Scientist: A loop lysine on our target, 50S ribosomal protein L23 from Katanobacteria, sits between both chains of the starting antibody Fv.

The target sequence is: MIQKPIISEKSMRLATEQVYMFEVSIDSNKKTIANDIESLYGVKPSAVRVQKRIGKSKRVLRAKKTRQTKTRKFAYVVVPKGKSIPGFDKVLEVDETENNES

The starting Fv is: VH: EVQLVESGGGVVQPGGSLRLSCVASGFTLSSYSMNWVRQAPGKGLEWVAFVQSGLGFKYYAESVRGRFTISRDDSKNTVFLQMDSLRPEDTAIYYCAKEGRYRSGGSYSYYADHWGQGTLVTVSS VL: QSALTQPASVSGSPGQSITISCTGTTSDVGNFDHVSWYQQHPGKAPKAIIFDVSRRPSGISNRFSGSKFGNTASLTISGLQAEDEADYYCAAHDDNNRTLFGGGTKVTVL

The two are predicted to dock like this:
Amino acid sequence: MIQKPIISEKSMRLATEQVYMFEVSIDSNKKTIANDIESLYGVKPSAVRVQKRIGKSKRVLRAKKTRQTKTRKFAYVVVPKGKSIPGFDKVLEVDETENNES
Amino acid sequence: EVQLVESGGGVVQPGGSLRLSCVASGFTLSSYSMNWVRQAPGKGLEWVAFVQSGLGFKYYAESVRGRFTISRDDSKNTVFLQMDSLRPEDTAIYYCAKEGRYRSGGSYSYYADHWGQGTLVTVSS
Amino acid sequence: QSALTQPASVSGSPGQSITISCTGTTSDVGNFDHVSWYQQHPGKAPKAIIFDVSRRPSGISNRFSGSKFGNTASLTISGLQAEDEADYYCAAHDDNNRTLFGGGTKVTVL
């Protein structure tokens, strides 16, 4: 399940190449993420790559215990050319070709 | 000025291998996706492979999937096409083409905006 | 897998207008405004002349124009000149980000 878009300089640069970054629930997989994107944005992804970031153990000195930082899962969603996902707007390097046809 | 120079073509027997190189200049290769497009003698254009910049997503034509591998070395401004298990029908001029990225309303549009002059691959006994 | 269909040849006299069709399917030409056209003279590499259905790269004459209706894109060359004699290819992307080319159209200037 899509939890939120990840908006950063890097993720906005990826969007100029049709790749959109999201944080997703841990129990998500490529198929559920693709279905969620289609439901939320009306766009069927051409590819999905997932990345799980395992939480790190931290010592909690006052409690003399170890706790694990939150494990997070991210998705990189590739969208067909000609489609887009709103909210990732950043002016990056683009070619300067224009036509003036109305 | 954008320039793309392909090399590595030649004559090879069926079942053989070749590695094509495309050296880029006049733009930041790491910011752009790249294509290989081929043209058999007297025939039309056939898209072969594509590698995105950034995370490096790769796409292949069904006719070459499993036999060809596209890759990039952005530190050397070079894109490669490793061609294995070559067949006579792979005989063609192979072009390297840059995918330009242009604003289109609230999004981007893409096309092969610059092409190299090609390198000839001949697969024959 | 979809193929884009172009006529094998089109001819016209100098000064006339000609139109080249490019027909695909709903899953490529029909669903996306991402059609491009390439001109290729004999022995030379292809050159982009239209992208995004109707936009021209810098340096391309406004004699070249593009349009799309349904699953068919069109390239129109007005004021036909001898140097327009070449092969023309349409291209589109499908739902899986693969590029599809048309079979090519030979333009002859009479």
């Amino acid at each position: 399940m899509i939890q939120k878009p990840i908006i950063s300089e890097k993720s906005m640069r990826l969007a100029t190449e049709q790749v959109y970054m999201f944080e997703v629930s841990i129990d998500s997989n490529k198929k559920t993420i693709a279905n969620d994107i289609e439901s939320l944005y009306g766009v069927k992804p051409s590819a999905v790559r997932v990345q799980k970031r395992i939480g790190k153990s931290k010592r909690v000195l006052r409690a003399k215990k170890t706790r694990q930082t939150k494990t997070r899962k991210f998705a990189y969603v590739v969208v067909p050319k000609g489609k887009s996902i709103p909210g990732f707007d950043k002016v990056l390097e683009v070619d300067e070709t224009e036509n003036n046809e109305s | 000025e954008v320039q793309l120079v392909e090399s590595g073509g030649g004559v090879v027997q069926p079942g053989g291998s070749l590695r094509l190189s495309c050296v880029a200049s006049g733009f930041t290769l790491s910011s752009y996706s790249m294509n290989w497009v081929r043209q058999a003698p007297g025939k039309g254009l056939e898209w072969v492979a594509f590698v995105q910049s950034g995370l490096g997503f790769k796409y292949y034509a069904e006719s070459v999937r499993g036999r060809f591998t596209i890759s990039r070395d952005d530190s050397k401004n070079t894109v490669f096409l490793q061609m294995d298990s070559l067949r006579p029908e792979d005989t063609a001029i192979y072009y390297c083409a840059k995918e330009g990225r242009y604003r289109s309303g609230g999004s981007y549009s893409y096309y092969a905006d610059h092409w190299g002059q090609g390198t000839l691959v001949t697969v024959s006994s | 897998q979809s193929a884009l269909t172009q006529p094998a040849s089109v001819s016209g006299s100098p000064g006339q207008s000609i139109t080249i069709s490019c027909t695909g399917t709903t899953s490529d030409v029909g669903n996306f405004d991402h059609v491009s056209w390439y001109q290729q003279h004999p022995g030379k590499a292809p050159k982009a002349i239209i992208f995004d259905v109707s936009r021209r790269p810098s340096g391309i004459s406004n004699r070249f124009s593009g349009s799309k209706f349904g699953n068919t894109a069109s390239l129109t060359i007005s004021g036909l000149q001898a140097e327009d004699e070449a092969d023309y290819y349409c291209a589109a992307h499908d739902d899986n980000n693969r590029t599809l080319f048309g079979g090519g159209t030979k333009v002859t200037v009479l």

What surrounds that lysine?

Colleague: Target K81 forms a salt bridge with heavy-chain (HC) E99 and lies against HC Y110 and light-chain (LC) F32, H34 and H93, numbering sequentially along each chain. No binder here has been made or assayed; all structures and binding effects are computed. Each design is compared with the reference, the best so far.

Scientist: What happens with HC F57H plus LC F32V, F51L and N96S?

Colleague: Predicted binding is greatly reduced, with no reliable pose. In the reference, HC F57 in CDR-H2 covers target V19, A47, R49 and V78. Polar histidine may suit that largely nonpolar patch poorly, but four replacements share the blame.

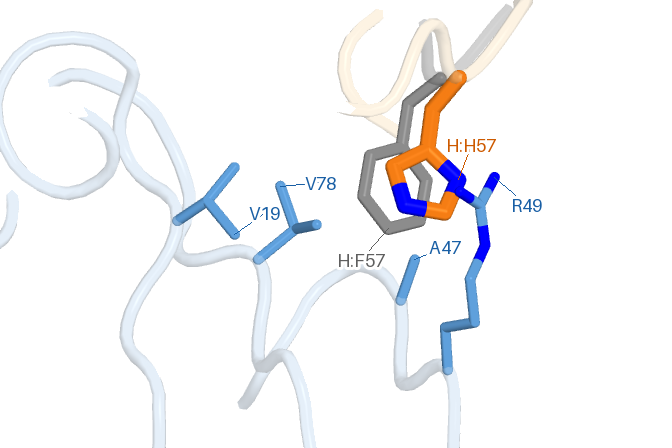
HC F57H overlaid on the reference pose near target V19, A47, R49 and V78, with the old side chain gray, the new orange and target residues blue. Here and below, any dashes link polar atoms that lie close in one sampled model; a bond that most other predictions lack is treated as absent in the text.

Scientist: And HC Y108G with LC H93Y?

Colleague: They are predicted to impair binding severely, leaving the pose uncertain. Glycine removes the CDR-H3 ring lying on target T16 and V94, while tyrosine might crowd target K81.

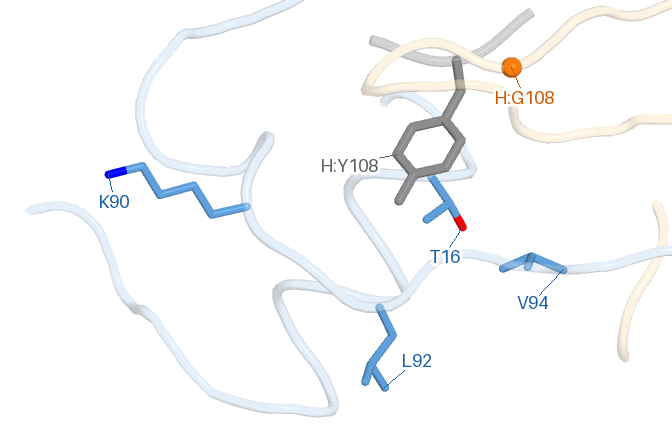
HC Y108G beside target T16, L92 and V94.

Scientist: How about HC Y108F with LC F32W?

Colleague: Predicted binding is reduced, again without a trustworthy pose. HC Y108 loses only its hydroxyl, while the LC ring against target P80, K81 and K83 grows. Either could be responsible.

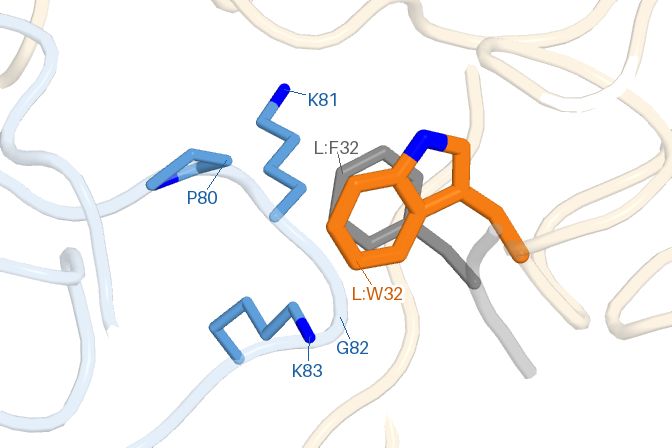
LC F32W beside target P80, K81, G82 and K83.

Scientist: What of HC F57P and R103G?

Colleague: The pair is predicted to impair binding sharply, and no convincing pose emerges. HC R103 only grazes target V91 and V94, so I suspect proline, which removes the HC F57 ring and constrains the backbone.

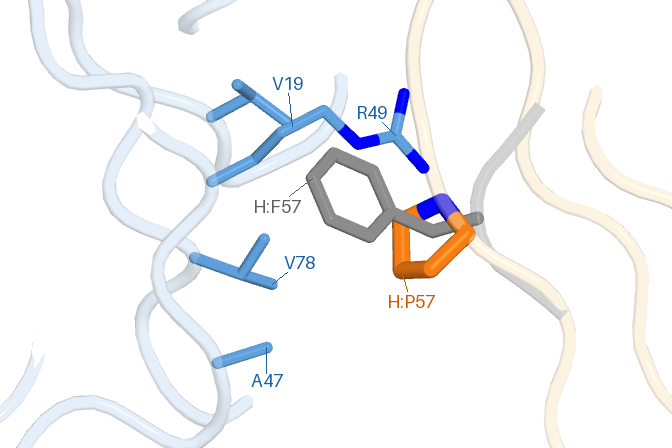
HC F57P overlaid on the reference pose near target V19, A47, R49 and V78.

Scientist: And HC S31D with G106K?

Colleague: Predicted binding is improved, and this becomes the reference. In CDR-H1, serine merely brushes target E17, whereas aspartate forms a salt bridge with target R13. HC K106 finds no lasting contact, so the charge pair is the likelier cause, though it isn't isolated.

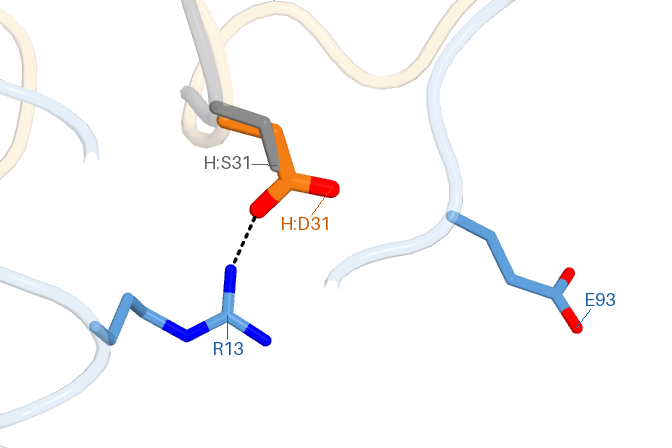
HC S31D beside target R13 and E93.

Scientist: What does HC Q52I do alone?

Colleague: It is predicted to improve binding and is carried forward. Glutamine hydrogen-bonds to the target E17 backbone; isoleucine instead rests on target V19 and V78, beside HC F57. Covering those valines appears worth more than the bond, although hydrogen bonds elsewhere also rearrange.

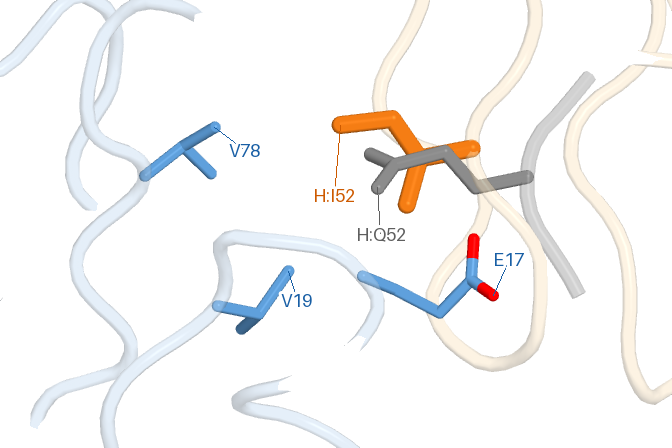
HC Q52I beside target E17, V19 and V78.

Scientist: How do HC S30G and F57I fare?

Colleague: Predicted binding drops steeply, and the pose is unresolved. HC S30 has no stable contact to lose, while HC F57 now reaches target Y76 too. Hydrophobicity alone may not replace a broad, flat ring.

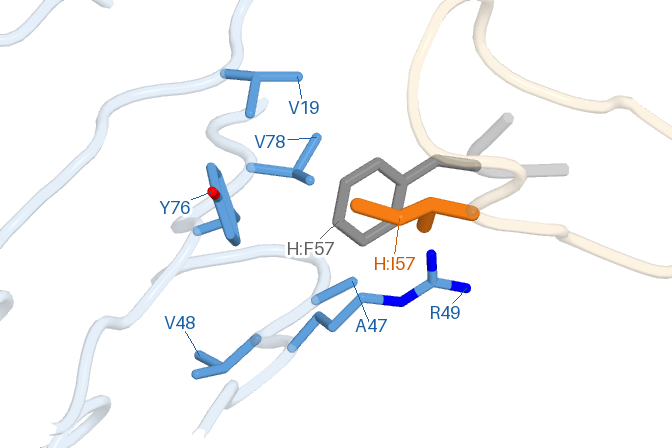
HC F57I beside target V19, A47, R49, Y76 and V78.

Scientist: And HC G54V?

Colleague: Predicted binding is essentially unchanged, so the reference stays. Valine reaches target L14 and V19, where glycine makes no consistent contact. However, HC R101 loses its hydrogen bond to target T16, and LC N97 those to target S46 and V79, perhaps cancelling the gain.

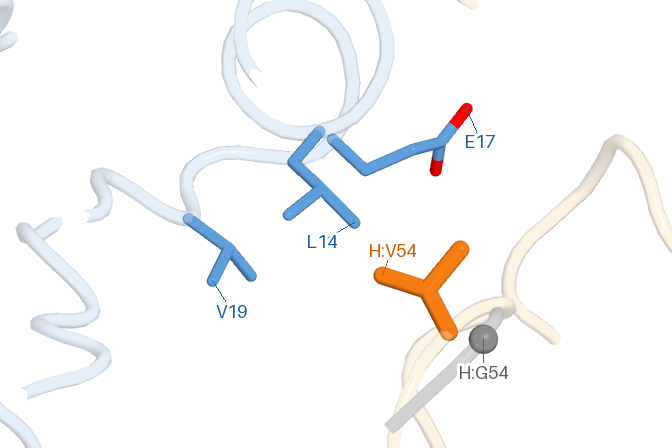
HC G54V beside target L14, E17 and V19.

Scientist: What about HC F57L and E99M with LC R55Q and S58T?

Colleague: Together they are predicted to impair binding greatly, with no dependable pose. The HC F57 ring goes, and methionine cannot keep the salt bridge to target K81. The LC replacements alter residues touching target N99 and E98, so the causes are entangled.

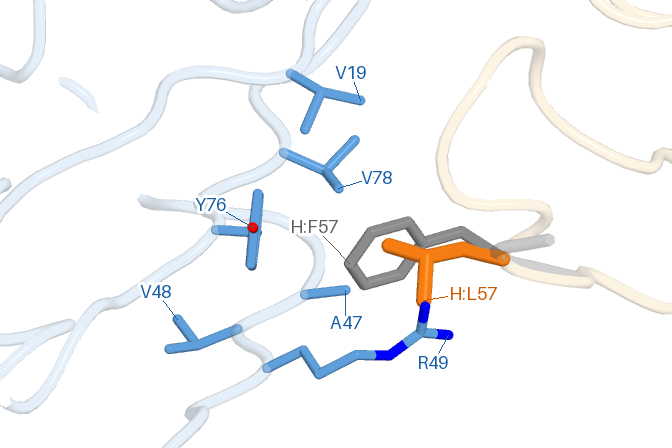
HC F57L overlaid on the reference pose near target V19, A47, R49, Y76 and V78.

Scientist: And HC S30T with Y108L?

Colleague: Predicted binding is reduced. Threonine just skims target E17, while leucine keeps tyrosine's contacts with target T16 and V94 and adds L92. These contacts don't explain the decline.

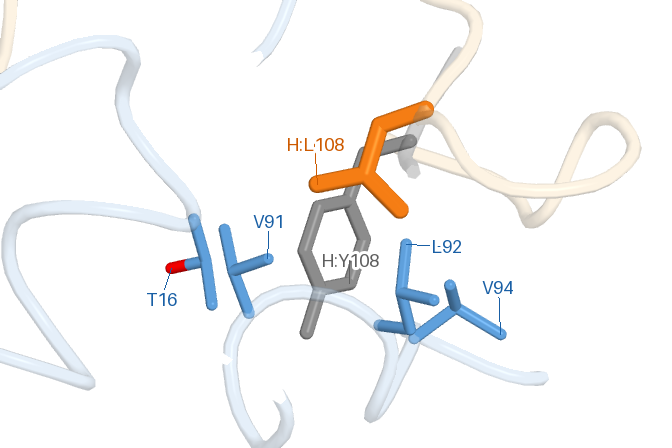
HC Y108L beside target T16, V91, L92 and V94.

Scientist: What if HC Y108L comes with LC D95G?

Colleague: Predicted binding is much reduced. Leucine still meets target T16 and V94, and LC position 95 stays marginal, near target P80. But HC I52 loses target V78 and LC N97 loses target P80. A flexible glycine may unsettle CDR-L3.

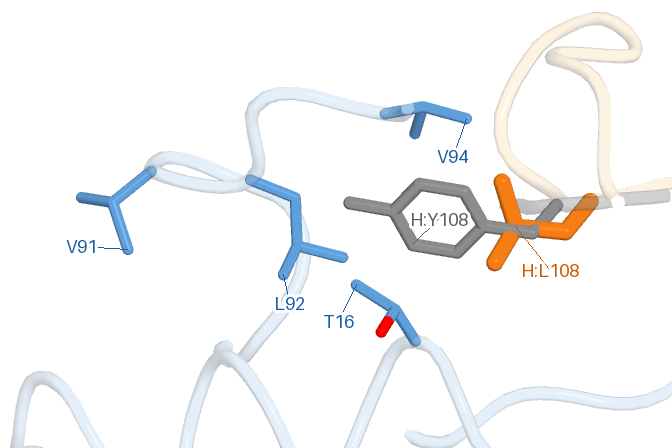
HC Y108L beside target T16, V91, L92 and V94.

Scientist: And HC Y110L by itself?

Colleague: That replacement is predicted to impair binding drastically, and no credible pose remains. This CDR-H3 tyrosine hydrogen-bonds to the target T16 backbone while lying against target Q18 and K81. Leucine has neither hydroxyl nor ring, and either could matter.

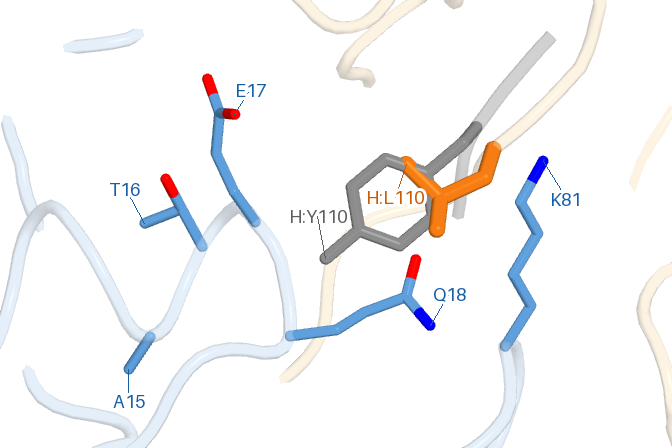
HC Y110L beside target T16, Q18 and K81.

Scientist: How about HC G54V, S107G and A112L with LC P57L?

Colleague: Predicted binding is improved, making this the reference. HC V54 meets target L14, HC G107 brushes target S84 as serine does, and neither leucine holds a contact. The pose shifts, and the backbones of HC S33 and S53 gain hydrogen bonds to target E17. Since G54V alone is neutral, the benefit presumably requires at least one companion.

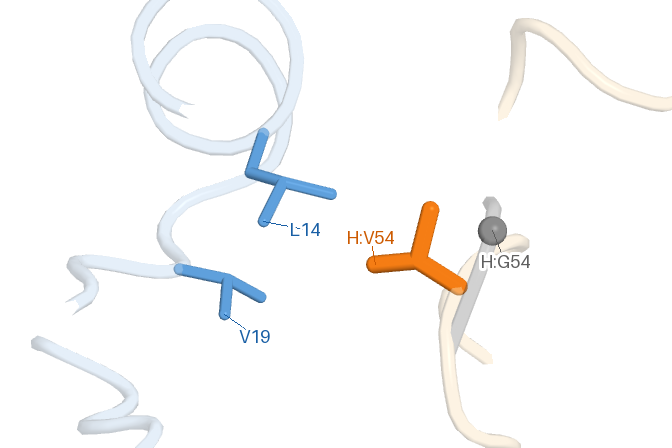
HC G54V beside target L14 and V19.

Scientist: And HC L55G, E99D and K106H with LC D95M?

Colleague: Predicted binding falls heavily. HC D99 keeps the salt bridge to target K81, and HC position 106 and LC position 95 stay peripheral. Glycine, however, loses leucine's contact with target Y76 and its backbone hydrogen bond to target R49, the most visible candidate for the damage.

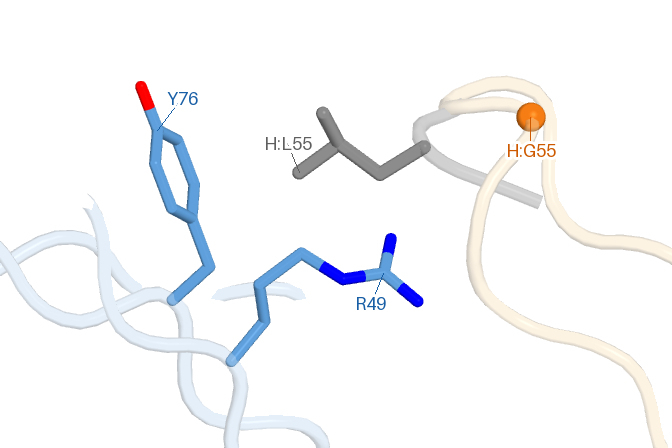
HC L55G beside target R49 and Y76.

Scientist: What do HC S33G and Y110V do?

Colleague: They are predicted to impair binding badly, with the pose in doubt. Glycine removes the hydroxyl bonded to target E17, and valine, like leucine, cannot reproduce tyrosine's bond to the target T16 backbone.

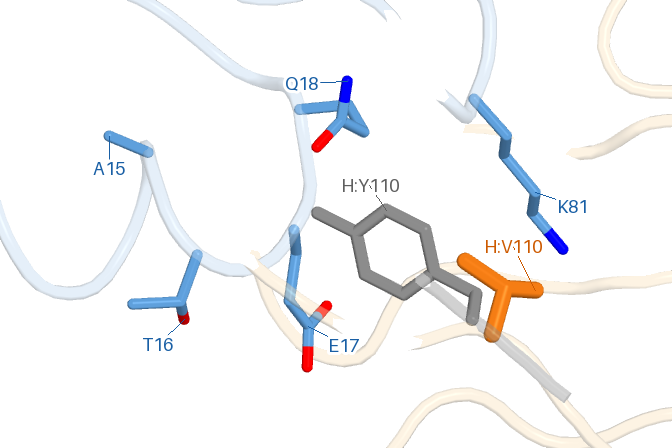
HC Y110V beside target T16, E17, Q18 and K81.

Scientist: And HC L55F with R101H?

Colleague: Predicted binding is improved, and both are kept. Phenylalanine gives up the backbone bond but lies against both target R49 and Y76, while HC F57 releases Y76. Histidine touches target T16 as arginine does, and HC F50 gains target K81. A ring plausibly suits flat arginine and tyrosine groups, though neither replacement is isolated.

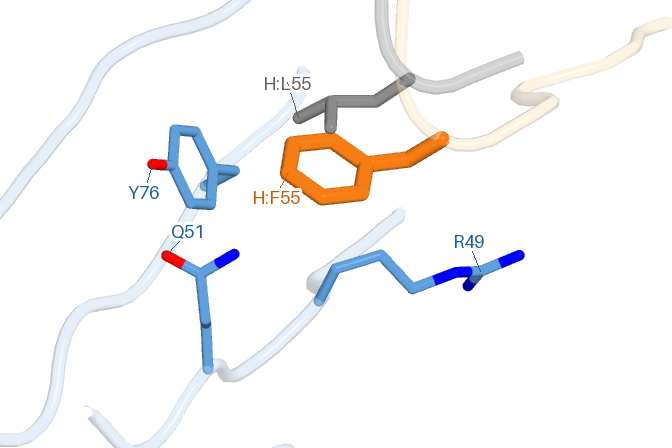
HC L55F beside target R49, Q51 and Y76.

Scientist: Which design is best overall?

Colleague: That one, with a confidently modelled interface and predicted binding far better than at the start. It carries HC S31D, Q52I, G54V, L55F, R101H, G106K, S107G and A112L, plus LC P57L.

Its sequence is: VH: EVQLVESGGGVVQPGGSLRLSCVASGFTLSDYSMNWVRQAPGKGLEWVAFVISVFGFKYYAESVRGRFTISRDDSKNTVFLQMDSLRPEDTAIYYCAKEGHYRSGKGYSYYLDHWGQGTLVTVSS VL: QSALTQPASVSGSPGQSITISCTGTTSDVGNFDHVSWYQQHPGKAPKAIIFDVSRRLSGISNRFSGSKFGNTASLTISGLQAEDEADYYCAAHDDNNRTLFGGGTKVTVL

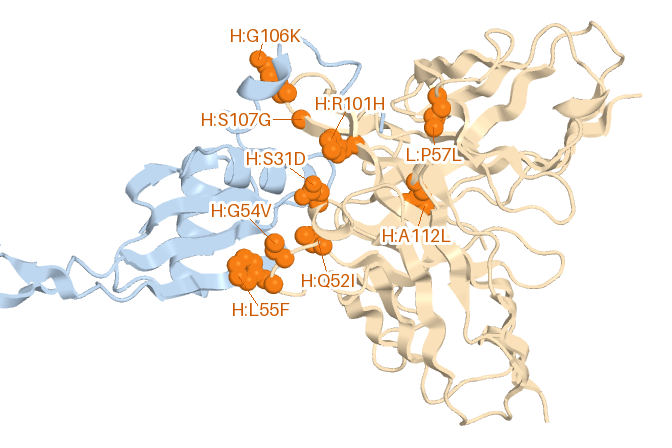
The final complex, with the target pale blue, the binder pale orange and side chains differing from the start as orange spheres.

Scientist: So what does this target want?

Colleague: The predictions favor nonpolar cover over target V19, V78, R49 and Y76, using isoleucine at HC 52 and phenylalanines at HC 55 and 57. They favor acidic residues at HC 31 and 99, opposite target R13 and K81, and serines at HC 33 and 53 for target E17. Around the target K81 loop, keep HC Y110 and the rings of LC F32 and H93, with HC Y108 against target T16.

Above all, avoid aliphatic replacements for HC Y110. The predictions also discourage replacing HC F57 or Y108, or putting glycine at HC 55, though that evidence comes only from combined replacements.